Side-chain changes in a minibinder for a phage head-tail adaptor

The target is a putative phage head-tail adaptor from Jannaschia: MGHVFRRRLTLQAPVRVSDGAGGQTLSWEDRGGLWAEVRMRSGSLRHGAFGRTPRLQVRLTTHSVPQGHPMRAEPGQRLRDGGQVYEIEAVHDADDRQLLTILASVASHVGGAA

The starting design is a minibinder of 66 residues: SAETLKDFKEFTGIYKKLQRMLAKLDRRAREGGMDPEEARLVRKDILNYMRLTKKLIKKYARKLAQ

The site on the target has a strand region, which includes Arg8, Gly33 and Trp35, and a loop running from Ser64 to Met71. The binder's first helix lies against the loop and nearby residues, while its second spans both strands and loop. Every structure and binding outcome here comes from computation, not experiment. Each variant is made from the best design so far, called the template, and compared with it.

We begin on the binder's second helix, changing Glu38 to Gly and Asp45 to His. Glu38 rests on target Trp35, while Asp45 lies against target Arg8, Gly33 and Trp35, with a salt bridge to the arginine and a hydrogen bond to the tryptophan. Would this variant outcompete the template? No, it is predicted to lose by a wide margin. No reliable bound arrangement emerges. Losing the salt bridge could be responsible, and glycine can loosen a helix, but the effects cannot be separated here.

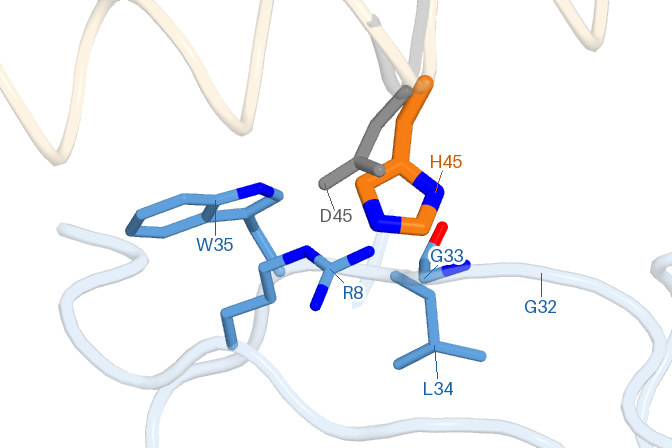
Asp45 to His, overlaid on the template's pose, with the old side chain gray, the new one orange, and target residues including Arg8, Gly33 and Trp35 blue. The close-ups each come from a single predicted structure, whose polar contacts are dashed; some don't hold up in repeat predictions, and the text doesn't count them.

How does changing only Asp45 to Thr, at that same contact with target Arg8 and Trp35, affect the binder? It probably falls far below the template, and its placement becomes uncertain. Threonine is uncharged and cannot form the salt bridge, which suggests that the carboxylate matters.

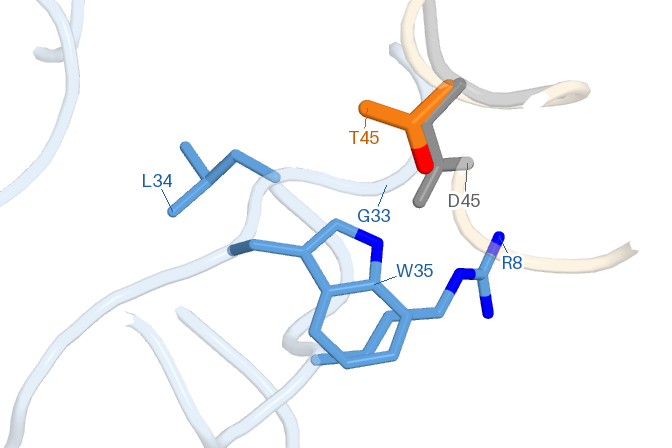
Asp45 to Thr, overlaid on the template's pose, beside target Arg8, Gly33 and Trp35.

Farther along the second helix, Leu52 sits against target Pro70 and Met71. Does changing Leu52 to Gln sacrifice binding strength? Yes, predicted strength drops. The modelled complex is too uncertain to show new contacts, but a polar amide is probably a poor partner for these nonpolar side chains.

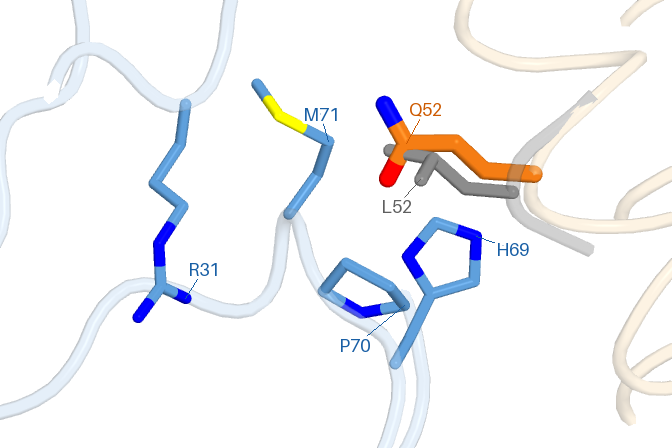
Leu52 to Gln, with target Arg31, His69, Pro70 and Met71.

On the first helix, Lys17 donates a hydrogen bond to target Gln98. Would changing Lys17 to Gln let the variant beat the template? No, plausibly it would lose, and it settles into no dependable position. Glutamine can also form hydrogen bonds, so lysine's particular reach or its charged tip may be what counts.

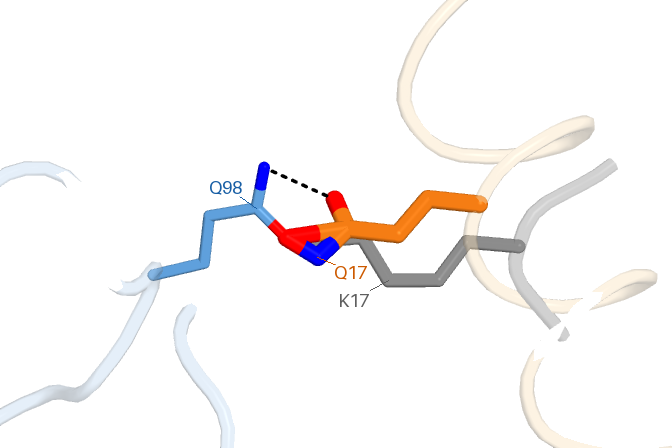
Lys17 to Gln, beside target Gln98.

Tyr49, on the second helix, presses against target Val65 and Met71. How does the binder fare on changing Tyr49 to Gln? It probably underperforms the template. Its contacts cannot be assigned with confidence, though glutamine presumably covers this hydrophobic patch less well than a broad aromatic ring does.

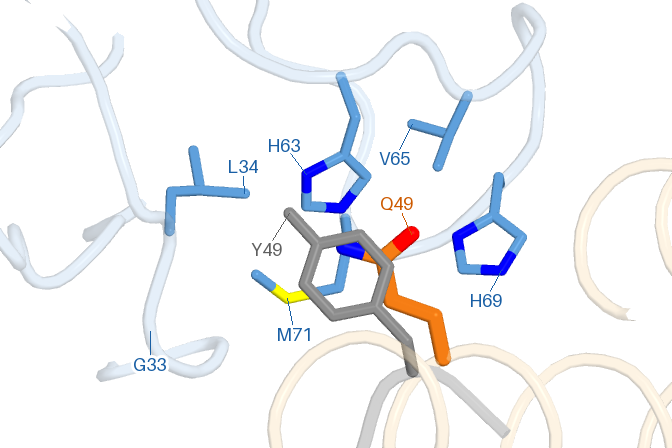
Tyr49 to Gln, with target His63, Val65, His69 and Met71.

Now we change Ile14 to Leu, where the first helix meets target Pro66, and Leu41 to Phe, where the second meets target Arg8. Does the pair cost binding strength? No, predicted strength improves, and this variant becomes the template. Leu14 lies against target Val65, and binder Leu52 gains contact with target His69. Phe41 finds no lasting partner, and binder Asp45 no longer packs against Arg8, although the positive charge of binder Lys44 also ceases to crowd that arginine. This comparison alone cannot credit either change.

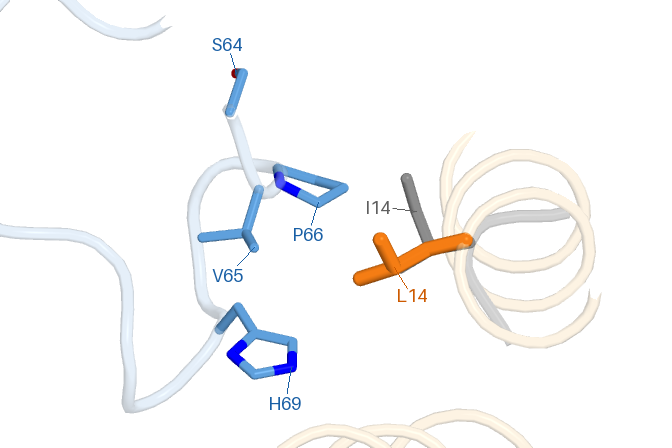
Ile14 to Leu, with target Ser64, Val65, Pro66 and His69.

Suppose we change the unengaged Phe41 back to Leu. Would that variant outcompete the new template? Yes, plausibly by a large margin, and it becomes the template in turn. Leu41 again leans on target Arg8, apparently fitting where the bulkier ring does not, even though binder Lys44 is once more near that like charge. Only Ile14 to Leu now distinguishes the template from the start, so the gain over the start belongs to that change.

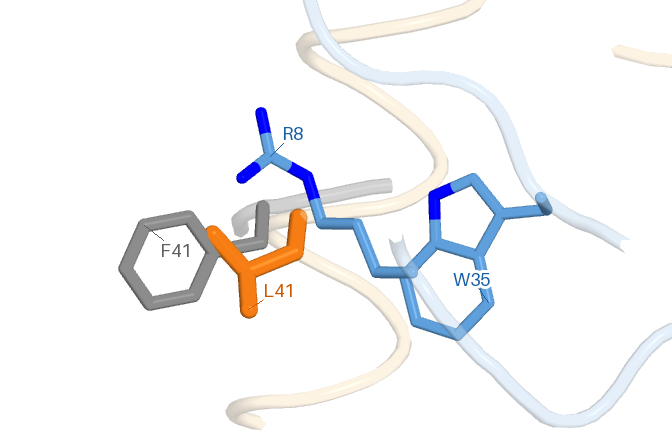
Phe41 to Leu, beside target Arg8 and Trp35.

In this template, binder Lys17 only grazes target Gln98. What is the effect of changing Lys17 to Arg? The variant is predicted to underperform the template. Arginine just brushes target Ser64, and such faint contacts do not explain the loss. Positive charge alone seems insufficient here.

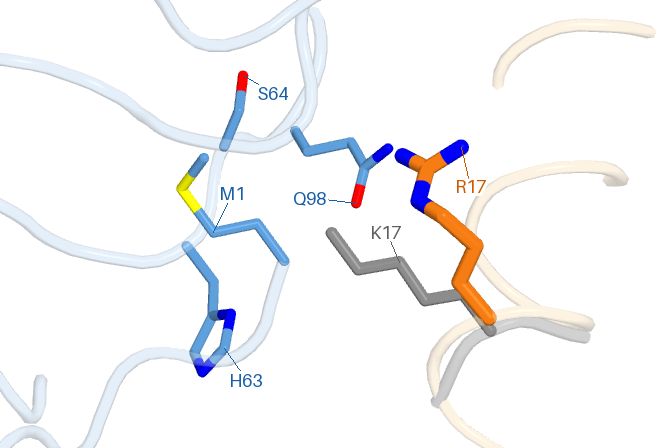
Lys17 to Arg, with target His63, Ser64 and Gln98.

Binder Asp45 still pairs with target Arg8, rests on Gly33 and hydrogen-bonds to Trp35. Does changing Asp45 to Tyr give up binding strength? Yes, the predicted loss is large, with no trustworthy bound structure. Like histidine and threonine, tyrosine lacks the negative charge, and its bulk may also be hard to fit against the strand.

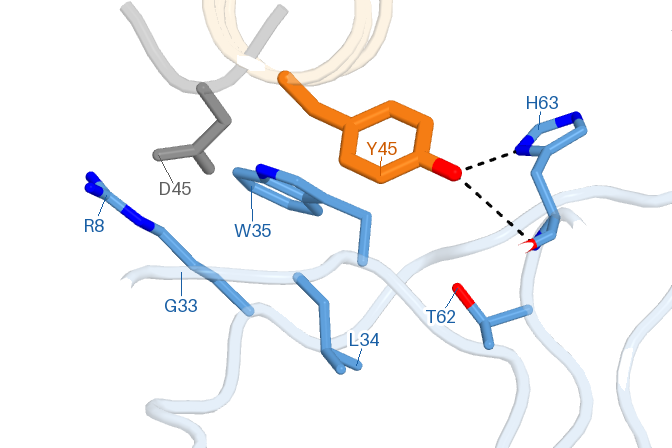
Asp45 to Tyr, with target Arg8, Gly33, Trp35 and His63.

On the second helix, Glu38 touches target Trp35 and Thr53 hydrogen-bonds to target His69. Would changing Glu38 to Gln and Thr53 to Ser outdo the template? Plausibly not; they look evenly matched, and the template stays. Both contacts survive, suggesting that neither the glutamate's charge nor the threonine's methyl group is essential.

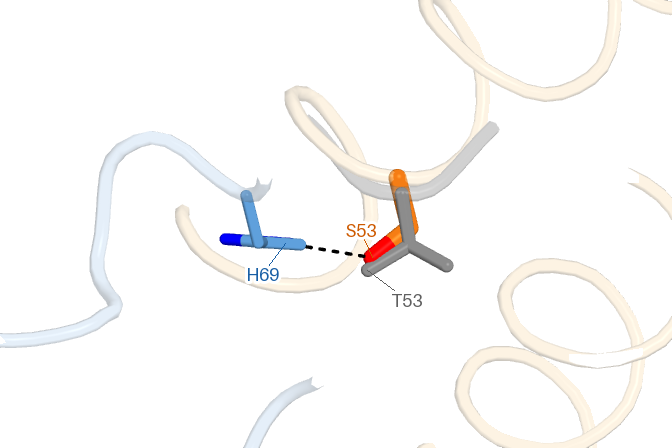
Thr53 to Ser, beside target His69.

Val42, also on the second helix, lies against target Trp35. How does changing Val42 to Arg compare? It probably outperforms the template, and we carry it forward. Arg42 keeps the tryptophan contact and adds a hydrogen bond to the backbone of target Phe5. The likely advantage is a long side chain that can cover the ring while its polar tip reaches a new partner.

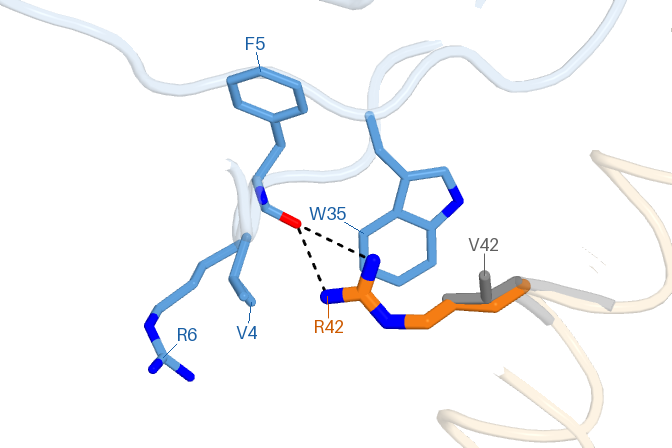
Val42 to Arg, with target Val4, Phe5, Arg6 and Trp35.

Return to binder Leu14, which contacts target Val65. Does changing Leu14 to Met weaken binding? No, predicted strength is preserved, and the template is unchanged. Met14 spreads across target Val65, Pro66 and His69, while binder Tyr49 loses its contact with Val65. The gains and the loss may cancel.

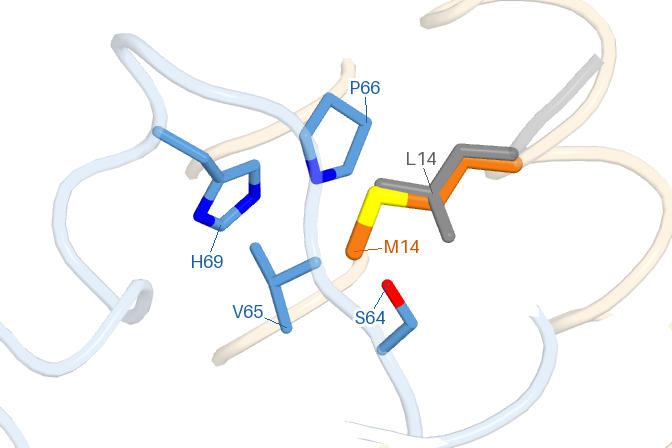
Leu14 to Met, with target Ser64, Val65, Pro66 and His69.

Binder Leu52 now nestles against target His69, Pro70 and Met71. Would a Leu52 to Met variant win against the template? Plausibly not; the two look level, so leucine stays. Methionine touches the same residues. Set beside the loss with glutamine, this suggests that hydrophobic character matters more here than exact shape.

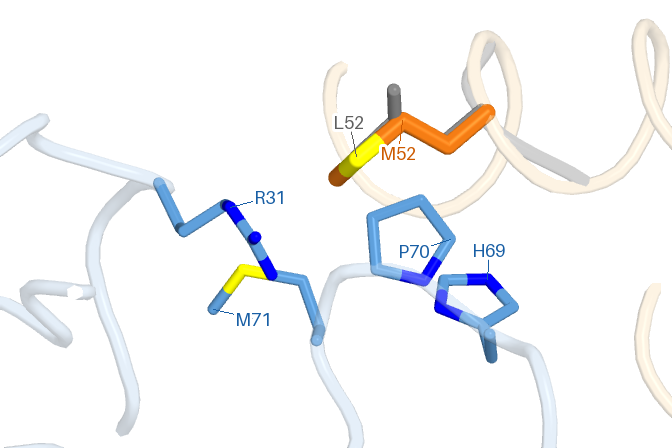
Leu52 to Met, with target Arg31, His69, Pro70 and Met71.

Next we change Leu14 to His, at the contact with target Val65, and Arg42 to Val, at the contact with target Phe5 and Trp35. How does this variant measure up? It probably falls far short of the template. His14 rests on target Pro66 instead, and Val42 keeps Trp35 but loses the backbone hydrogen bond. Undoing the arginine's gain likely explains part of the drop, and a more polar residue at position 14 may add to it.

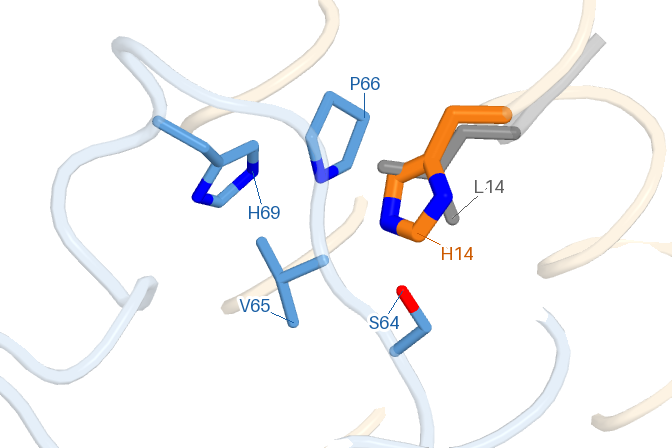
Leu14 to His in the variant that also has Arg42 to Val, with target Val65, Pro66 and His69.

Take Leu14 to His again, replacing the leucine on target Val65, but pair it with Asp7 to Lys, at a first-helix position with no persistent target contact. Is binding strength sacrificed? No, it is predicted to hold, and we keep the template. His14 again meets target Pro66, while binder Lys7 and Lys17 hydrogen-bond to the backbone of target Gln67 and Ser64, respectively. These bonds may offset a cost of histidine, but neither change is tested alone.

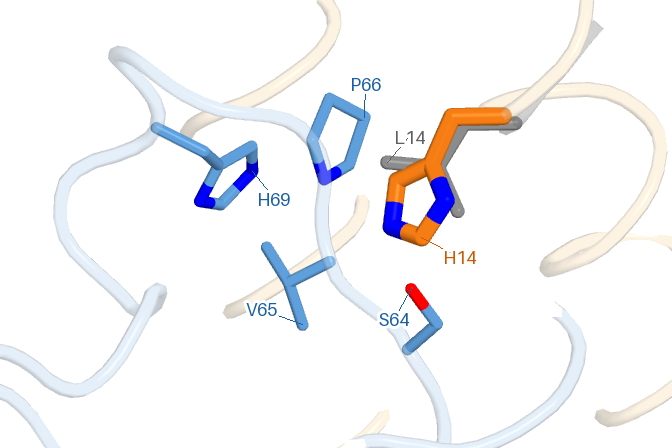
Leu14 to His in the variant that also has Asp7 to Lys, with target Val65, Pro66 and His69.

Consider Leu14 to Ile, at the same Val65 contact, together with Leu56 to Met, where the second helix touches target His69. Would this variant outcompete the template? Plausibly not; they appear about equal, and neither change is kept. Ile14 shifts to target Pro66, Met56 meets target Pro70, and binder Leu52 loses its contact with His69. Since leucine outranks isoleucine earlier, Met56 may be compensating, or the difference may matter less with Arg42 present.

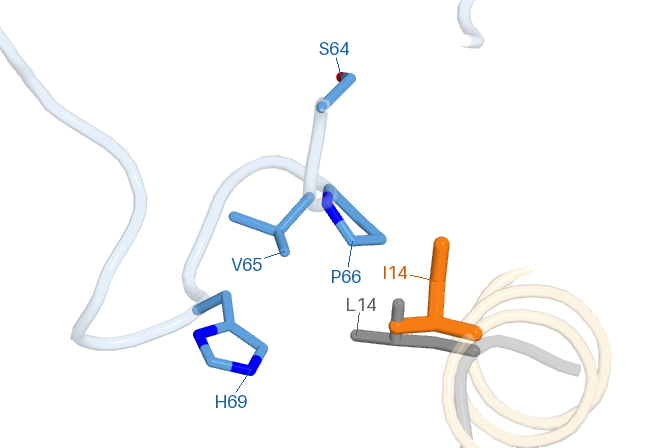
Leu14 to Ile, with target Ser64, Val65, Pro66 and His69.

The best design overall carries Ile14 to Leu and Val42 to Arg, has a confidently modelled interface, and is predicted to bind far better than the start: SAETLKDFKEFTGLYKKLQRMLAKLDRRAREGGMDPEEARLRRKDILNYMRLTKKLIKKYARKLAQ

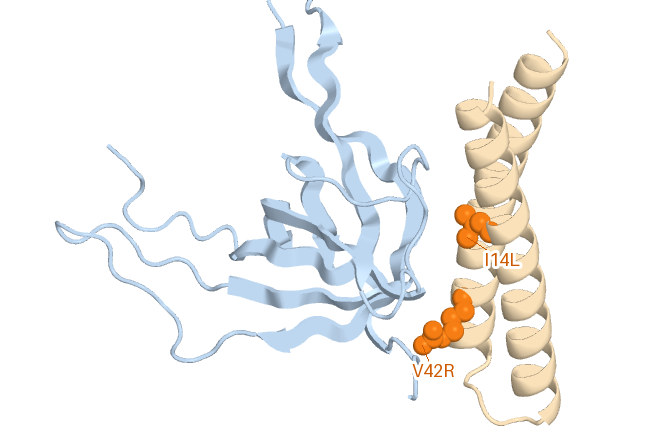
The final complex, with the target pale blue, the binder pale orange, and the changed side chains, Leu14 and Arg42, as orange spheres.

What, then, does this target want from a binder? On the strand side, the predictions favor aspartate at binder position 45, pairing with target Arg8 and hydrogen-bonding to Trp35. Around it they favor leucine at 41, against Arg8, and arginine at 42, lying on Trp35 and reaching the backbone of Phe5.

Along the target's loop, they favor largely hydrophobic binder side chains: leucine or methionine at 14 and 52, and tyrosine at 49. A small hydroxyl-bearing residue at 53 suits target His69, and lysine is the preferred residue among those tried at 17. The predictions argue against giving up the carboxylate at 45, putting phenylalanine at 41, or placing glutamine at 49 or 52, where the target offers a nonpolar surface.